# Reading a nanobody interface with a DUF2325 protein

A tryptophan, the only one in its chain, sits in a helix at the binding site of this target, a DUF2325 domain-containing protein from Bacillota. The binder is a nanobody. All structures and binding effects here are computed, not measured, and may be mistaken.

Target: MSIVVIGGDHLGSIEKNLYAVGVQELTHISGRNSPAKAKLAISKKTDAVLVLTDYINHNTAAMAKNLAKAHSIPLIFAKRSWTSVAEKLKSEGIIGR

Starting nanobody: DVQLVESGGGLVQPGGSLRLSCAASGDILSSSLVGWYRQAPGKQRELVATITVSGRTNYADSVKGRFTISRDNAKNTVYLQMNSLRPEDTAVYYCNANVLDEDGSPLNYWGQGTLVTVSS

Backbone model:
Amino acid sequence: MSIVVIGGDHLGSIEKNLYAVGVQELTHISGRNSPAKAKLAISKKTDAVLVLTDYINHNTAAMAKNLAKAHSIPLIFAKRSWTSVAEKLKSEGIIGR
Amino acid sequence: DVQLVESGGGLVQPGGSLRLSCAASGDILSSSLVGWYRQAPGKQRELVATITVSGRTNYADSVKGRFTISRDNAKNTVYLQMNSLRPEDTAVYYCNANVLDEDGSPLNYWGQGTLVTVSS
């Protein structure tokens, strides 16, 4: 499974736990980066886009939304915590309990 | 305790087909992100296919169009249908299940593997 994470300066436990639930490719785009960098990271091979709402540029979020919609990729918004991310992965039907 | 058991491996000719099964002793596969992995001798274990809880699938490029992952929740079983088999598909195939525990922490389970040999 390939995930693009947009937002936050550091992922903390989110990165480790994403790998632990079966992510094979993880690309982290800092919330301070330009939309062009996020555009290059999101592709047809991307299984989901995770946006960390606490630390994201509005233009980057808008571009990620448009690209995810264009590729029919799930777009997930969560706070920068594993608890928030895990709940959203559950509600999107990626993993369960 | 939860155990995953793979079955359906064996010896098959190039161009042949096999269907692998992954069964769980507990009722966890309906809640799992399930993957099939393979490991050839002297090589690293590699991802072959995944299926999400909602049924979204993904495949390694080397098997796309030839292999199909599926889930039967009523039977608590995940399958890998392997068509047009090639000698380079020879490996031990492992089932992997990933779930969240009560606290939202990741849990993962591995089977012991089933051998697939593709040879004339």

Numbering is sequential along each chain. Mutations are always in the nanobody, and each variant is compared with the baseline, the best design so far.

## 1. L33Y+G104A

Q: Leu33 in CDR1 packs against target Met1 and Ile95, while the backbone of Gly104 in CDR3 hydrogen-bonds to target Trp82. What does enlarging both do?

A: The variant is predicted to bind better and becomes the baseline. Tyr33 keeps the packing, adds target Gly22 and hydrogen-bonds to the Met1 backbone, while Ala104 retains its bond. Tyrosine's reach may explain the gain, though neither mutation is isolated.

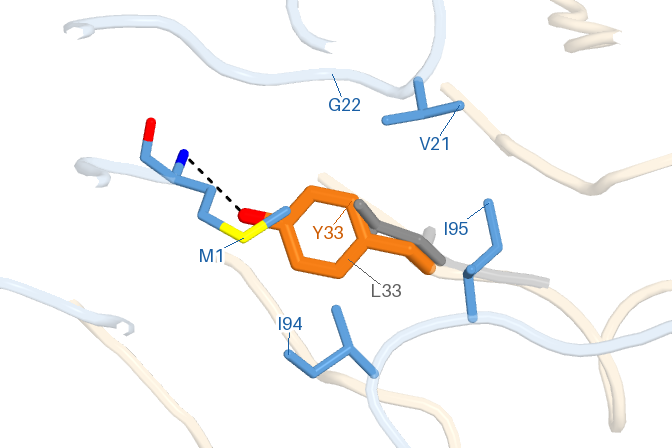
L33Y near target Met1, Gly22 and Ile95, with the old side chain gray, the new one orange and target residues blue. These views use one predicted model apiece and draw its polar contacts as dashes; the description keeps to bonds found in a majority of the models.

## 2. L100P

Q: Leu100 in CDR3 packs against target Ala86, Lys90 and Ile95, and pairs backbones with Gly96. How does proline fare?

A: It is far inferior by the score, with no reliable pose. Proline lacks an amide hydrogen and restricts the backbone, which could disrupt the pairing.

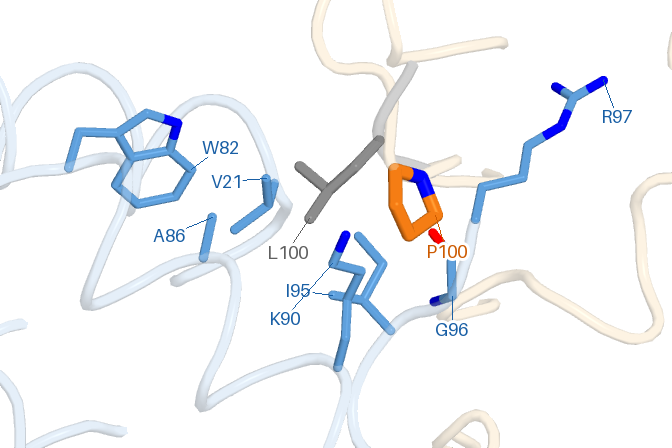
L100P laid onto the baseline pose near target Ile95 and Gly96.

## 3. T52W

Q: Thr52 in CDR2 touches only target Ile94. What happens with tryptophan?

A: Predicted binding is much better, making this the baseline. Trp52 contacts target Met1, Asp47, Pro74 and Ile94. Its broad ring probably covers a largely nonpolar surface that threonine cannot span.

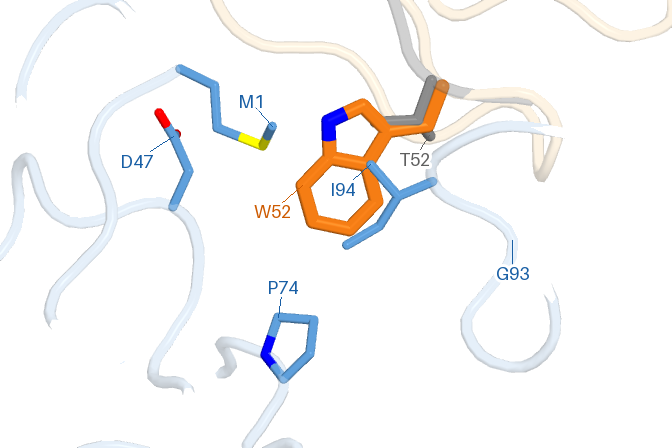
T52W among target Met1, Asp47, Pro74 and Ile94.

## 4. L100W

Q: Leu100 lies against target Ala86, Lys90 and Ile95. What does tryptophan do here?

A: The variant is predicted to bind far worse, and its placement is uncertain. The ring may be too bulky for the space between the target's helix and tail.

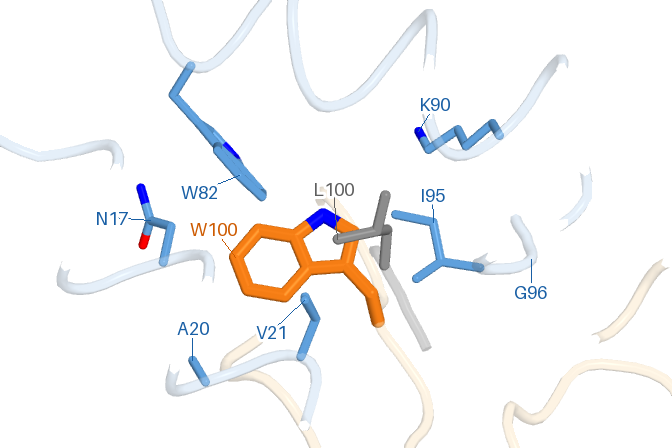
L100W near target Val21, Trp82 and Ile95.

## 5. D101E

Q: Asp101 in CDR3 has no steady target contact. Does lengthening it matter?

A: The score is essentially unchanged, so the baseline stays. Glu101 finds no steady partner either, although nanobody Pro106 loses contact with target Val21.

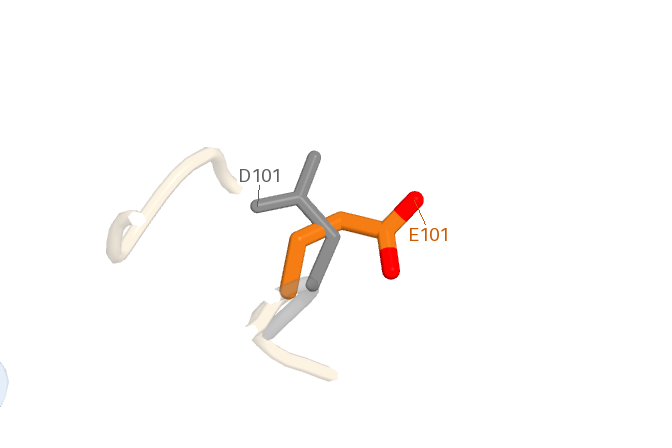
D101E, with no target residue close enough to draw.

## 6. Y33L+R56Y

Q: Tyr33 bonds to the target's Met1 backbone, and Arg56 in CDR2 to its Ser72 backbone. What follows from replacing both?

A: This pair is inferior by the score. Leu33 still touches Met1 and Ile95 but gives up Gly22 and the hydrogen bond; Tyr56 makes no steady contact. Either loss could be responsible.

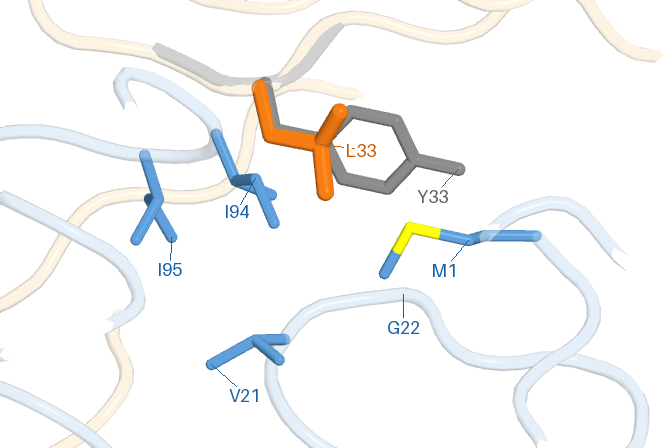
Y33L near target Met1, Gly22 and Ile95.

## 7. L100Q

Q: Leu100 contacts target Ala86, Lys90 and Ile95. How does similarly sized glutamine compare?

A: Binding is predicted to be much worse, and no dependable pose emerges. A polar amide probably suits these largely nonpolar surroundings poorly.

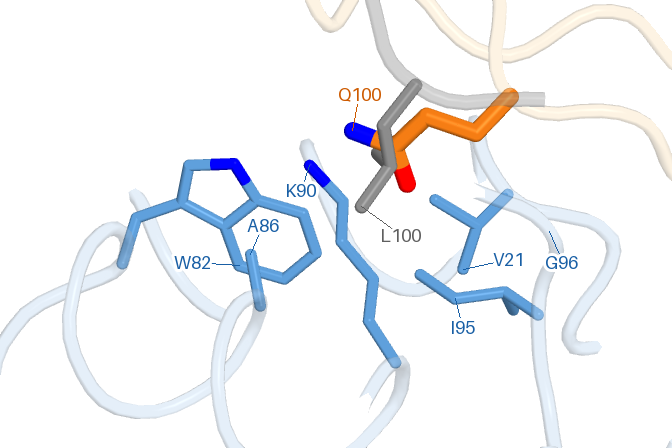
L100Q near target Ala86, Lys90 and Ile95.

## 8. L100F+P106A

Q: Leu100 packs beside target Ile95, and Pro106 in CDR3 against target Asn17, Ala20, Val21 and Trp82. What if one grows and the other shrinks?

A: The result is far inferior by the score, without a trustworthy pose. Phenylalanine may crowd the site, while alanine may sacrifice proline's packing and rigidity.

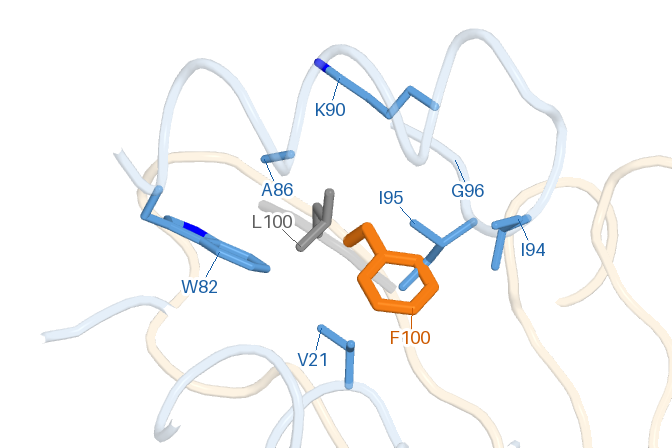
L100F laid onto the baseline pose near target Trp82 and Ile95.

## 9. D27Y+R56M

Q: Asp27 in CDR1 has no steady partner, whereas Arg56 bonds to the target's Ser72 backbone. How do two uncharged replacements fare?

A: They are predicted to bind worse. Tyr27 only grazes target Arg97, Met56 has no lasting contact, and nanobody Ser31 stops packing on target Gly96. Losing arginine's hydrogen bond may contribute, as in variant 6.

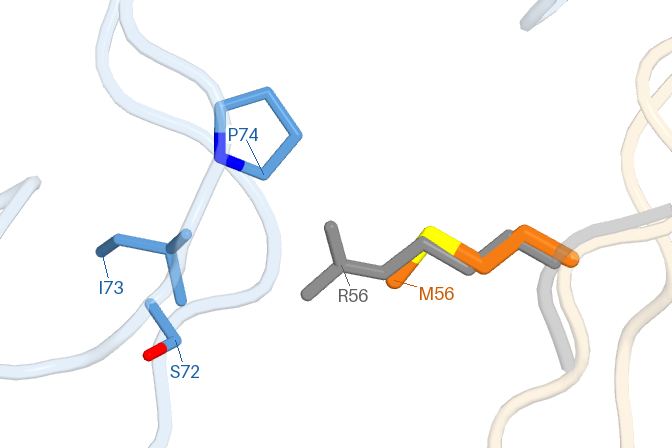
R56M near target Ser72, Ile73 and Pro74.

## 10. L100F

Q: Leu100 packs against target Ala86, Lys90 and Ile95 and pairs with Gly96. What does phenylalanine do alone?

A: It is inferior by the score. Phe100 adds target Val21 and Trp82 but loses the Gly96 backbone bond, suggesting that the ring displaces the main chain. The steeper fall in variant 8 implies that P106A does harm too, at least alongside Phe100.

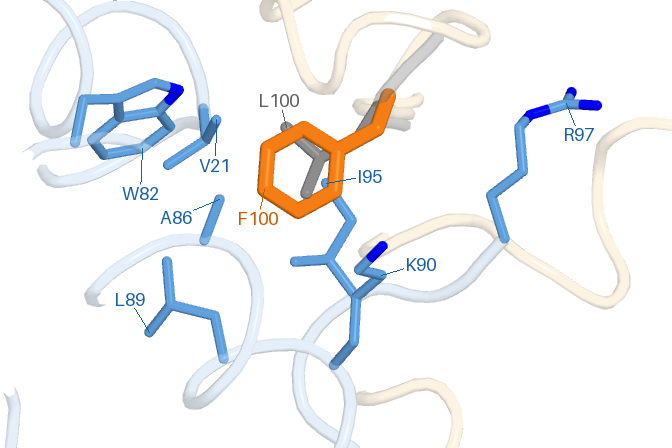
L100F among target Val21, Trp82, Ala86, Lys90 and Ile95.

## 11. R56L+L100D

Q: Arg56 bonds to the target's Ser72 backbone, and Leu100 packs against its Ala86, Lys90 and Ile95. What comes of leucine and aspartate, respectively?

A: Predicted binding is far worse, with no convincing pose. Leucine cannot make arginine's bond, and burying aspartate is probably costly; their effects cannot be separated.

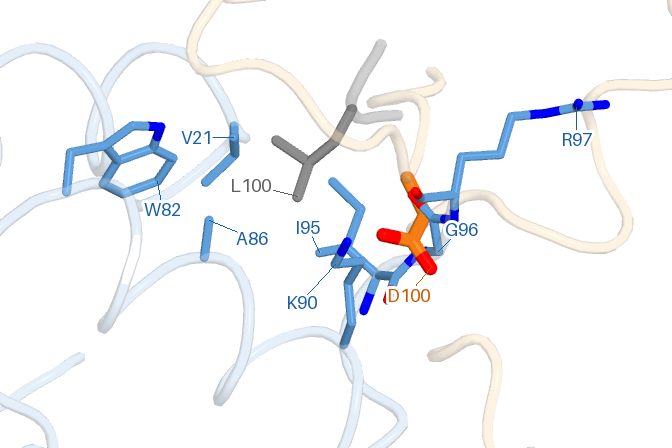
L100D laid onto the baseline pose near target Ala86, Lys90 and Ile95.

## 12. Y33V

Q: Tyr33 bonds to target Met1 and packs against it, Gly22 and Ile95. How does valine compare?

A: Valine is far inferior by the score. It touches only target Ile94 and Ile95, apparently too short to reach Met1 and lacking a hydroxyl to bond with it.

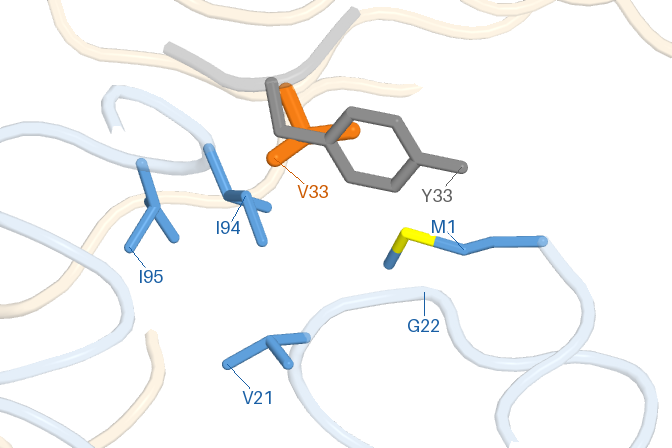
Y33V near target Met1, Ile94 and Ile95.

## 13. W52L+N108W

Q: Trp52 covers target Met1, Asp47, Pro74 and Ile94, while Asn108 in CDR3 merely brushes target Ala20. What if tryptophan moves from one position to the other?

A: The variant is predicted to bind much worse and cannot be placed reliably. Leu52 probably covers less surface, though the bulk of Trp108 could also interfere.

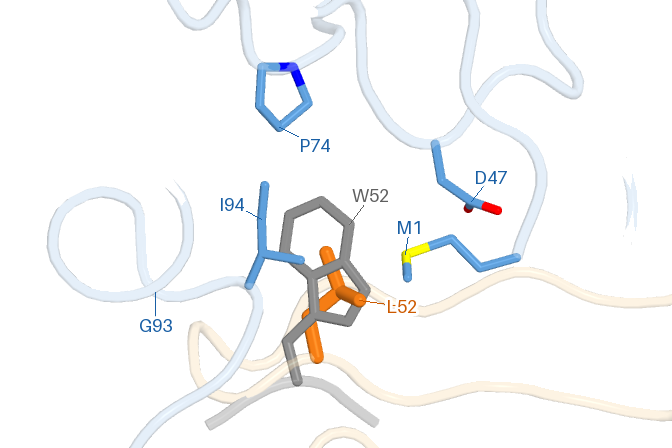
W52L near target Met1, Asp47, Pro74 and Ile94.

## 14. L100I+L107K

Q: Leu100 contacts target Ala86, Lys90, Ile95 and Gly96; Leu107 in CDR3 has no steady partner. What do isoleucine and lysine do?

A: Together they are superior by the score and become the baseline. Ile100 keeps those contacts, adds target Val21 and Trp82, and bonds through its backbone to Lys90. Nanobody Asp101 gains a salt bridge to target Arg97, while Pro106 leaves target Val21. Isoleucine's shape may fit more snugly, but Lys107, despite having no steady contact, could help indirectly.

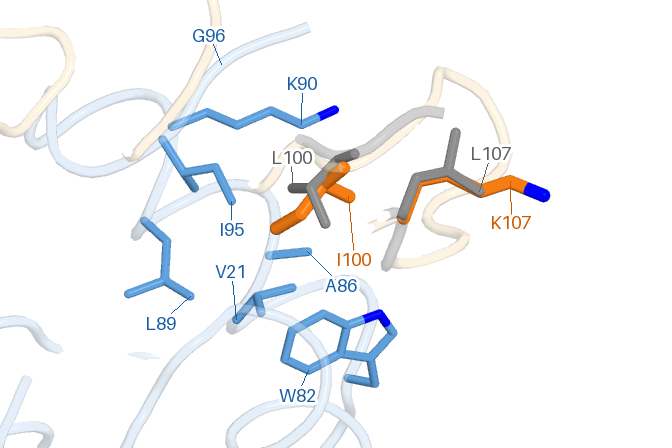
L100I+L107K, with target Val21, Trp82, Lys90 and Gly96 drawn.

## 15. A104K+N108G

Q: The Ala104 backbone bonds to target Trp82, and Asn108 now bonds to the target's Ala20 backbone. How do lysine and glycine fare?

A: Predicted binding is about the same, and the baseline stands. Lys104 keeps its backbone bond and forms a salt bridge with target Glu87, but approaches the like-charged Lys90. Gly108 loses the Ala20 bond, and nanobody Ile100 its bond to Lys90. Gains and losses may cancel.

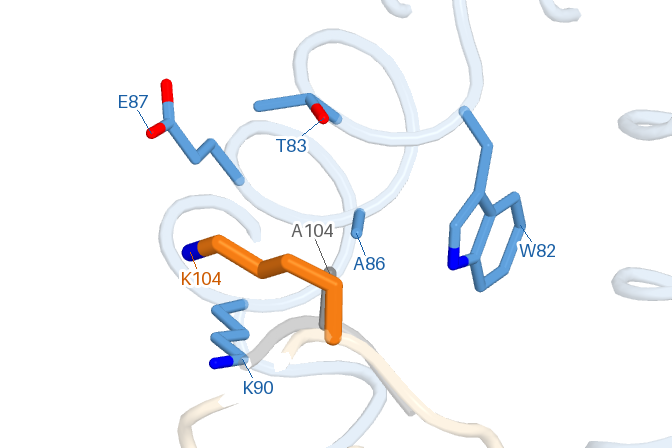
A104K near target Trp82, Glu87 and Lys90.

## 16. Y33R+S54H

Q: Tyr33 bonds to target Met1 and packs against it, Val21, Gly22 and Ile95. Ser54 in CDR2 bonds to target Gly93 through backbone and side chain. What do arginine and histidine change?

A: By the score, the variant is far inferior. Arg33 retains only packing on Met1, and His54 touches target Glu92 and Gly93 without hydrogen bonds. Framework residues Tyr37 and Leu47 also lose target Gln24, suggesting a wider shift that a few new contacts do not offset.

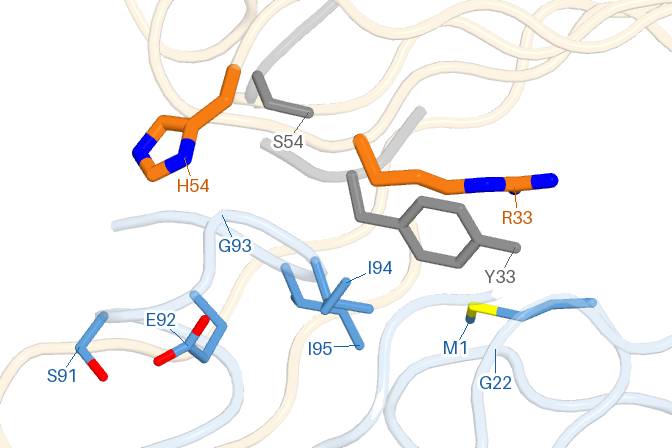
Y33R+S54H near target Met1, Glu92 and Gly93.

## 17. W52F+S54N

Q: Trp52 now packs against target Met1, Pro74 and Ile94, and Ser54 bonds to target Gly93. What about phenylalanine and asparagine?

A: The pair is predicted to bind worse. Phe52 touches target Asp47 and Ile94 but misses Met1 and Pro74. Asn54 keeps the backbone pairing while its side chain bonds to the target's Glu92 backbone instead, and nanobody Arg56 switches from target Ser72 to Asp47. The smaller ring is a plausible, unproven cause.

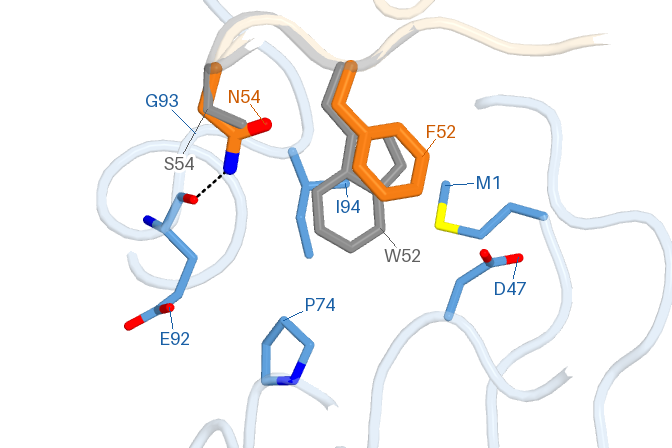
W52F+S54N near target Asp47, Glu92, Gly93 and Ile94.

## 18. V53Y+V99I

Q: Val53 in CDR2 pairs backbones with target Gly93 and Ile94 and packs against Ile94 and Ile95. Val99 in CDR3 touches target Arg97. What does enlarging both do?

A: Binding is predicted to be far worse, with the pose unresolved. Tyrosine might obstruct the close backbone pairing, but Ile99 cannot be ruled out.

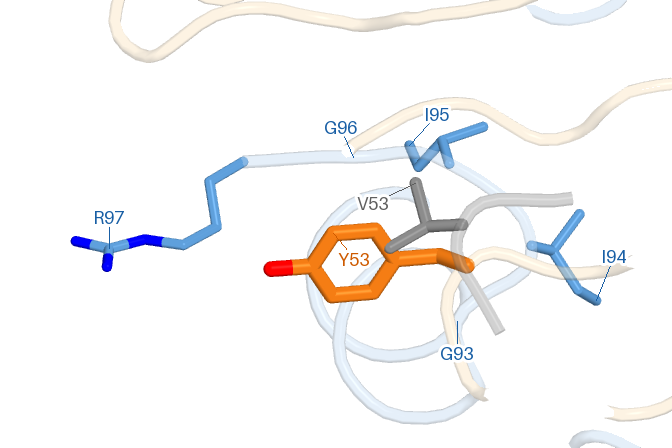
V53Y beside target Gly93, Ile94 and Ile95.

## 19. S31D+I100L

Q: Ser31 in CDR1 and Ile100 both pair backbones with target Gly96, and Ile100 also packs against target Val21, Trp82, Ala86, Lys90 and Ile95. How do aspartate and leucine compare?

A: The variant is inferior by the score. Asp31 keeps its pairing and gains a salt bridge to target Arg97, but Leu100 loses Val21, Trp82 and both backbone bonds. Those losses may outweigh the bridge, though neither mutation is isolated.

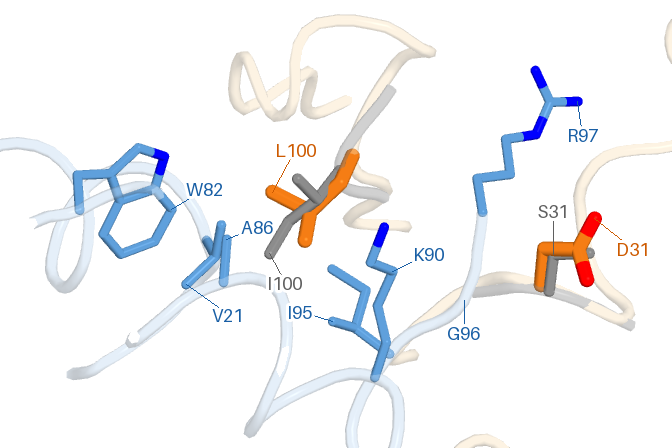
S31D+I100L near target Val21, Trp82, Gly96 and Arg97.

## What this target wants

Variant 14 is the best overall, carrying L33Y+T52W+L100I+G104A+L107K. It is predicted to bind far better than the starting nanobody, with a confidently modelled interface.

Final nanobody: DVQLVESGGGLVQPGGSLRLSCAASGDILSSSYVGWYRQAPGKQRELVATIWVSGRTNYADSVKGRFTISRDNAKNTVYLQMNSLRPEDTAVYYCNANVIDEDASPKNYWGQGTLVTVSS

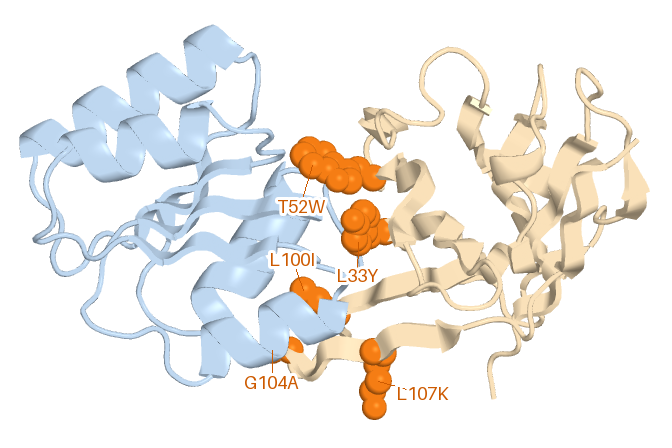
The final complex, with the target pale blue, the nanobody pale orange and side chains that differ from the start as orange spheres.

The predictions favor backbone pairing between nanobody positions 31, 53, 54 and 100 and the target's tail, Gly93 to Gly96. Around that pairing, they favor tryptophan at 52 to span target Met1, Pro74 and Ile94, tyrosine at 33 to pack and bond with Met1, and a branched aliphatic residue at 100, with isoleucine in the best design. Val53, Ser54, Arg56 and Pro106 look worth keeping, although they change only in paired mutations. Positions 101, 104 and 108 appear more tolerant.

The predictions argue against proline, polar residues or aromatic rings at 100, and against smaller side chains at 33 or 52. An added salt bridge or extra packing brings no predicted gain in variants that also give up backbone hydrogen bonds.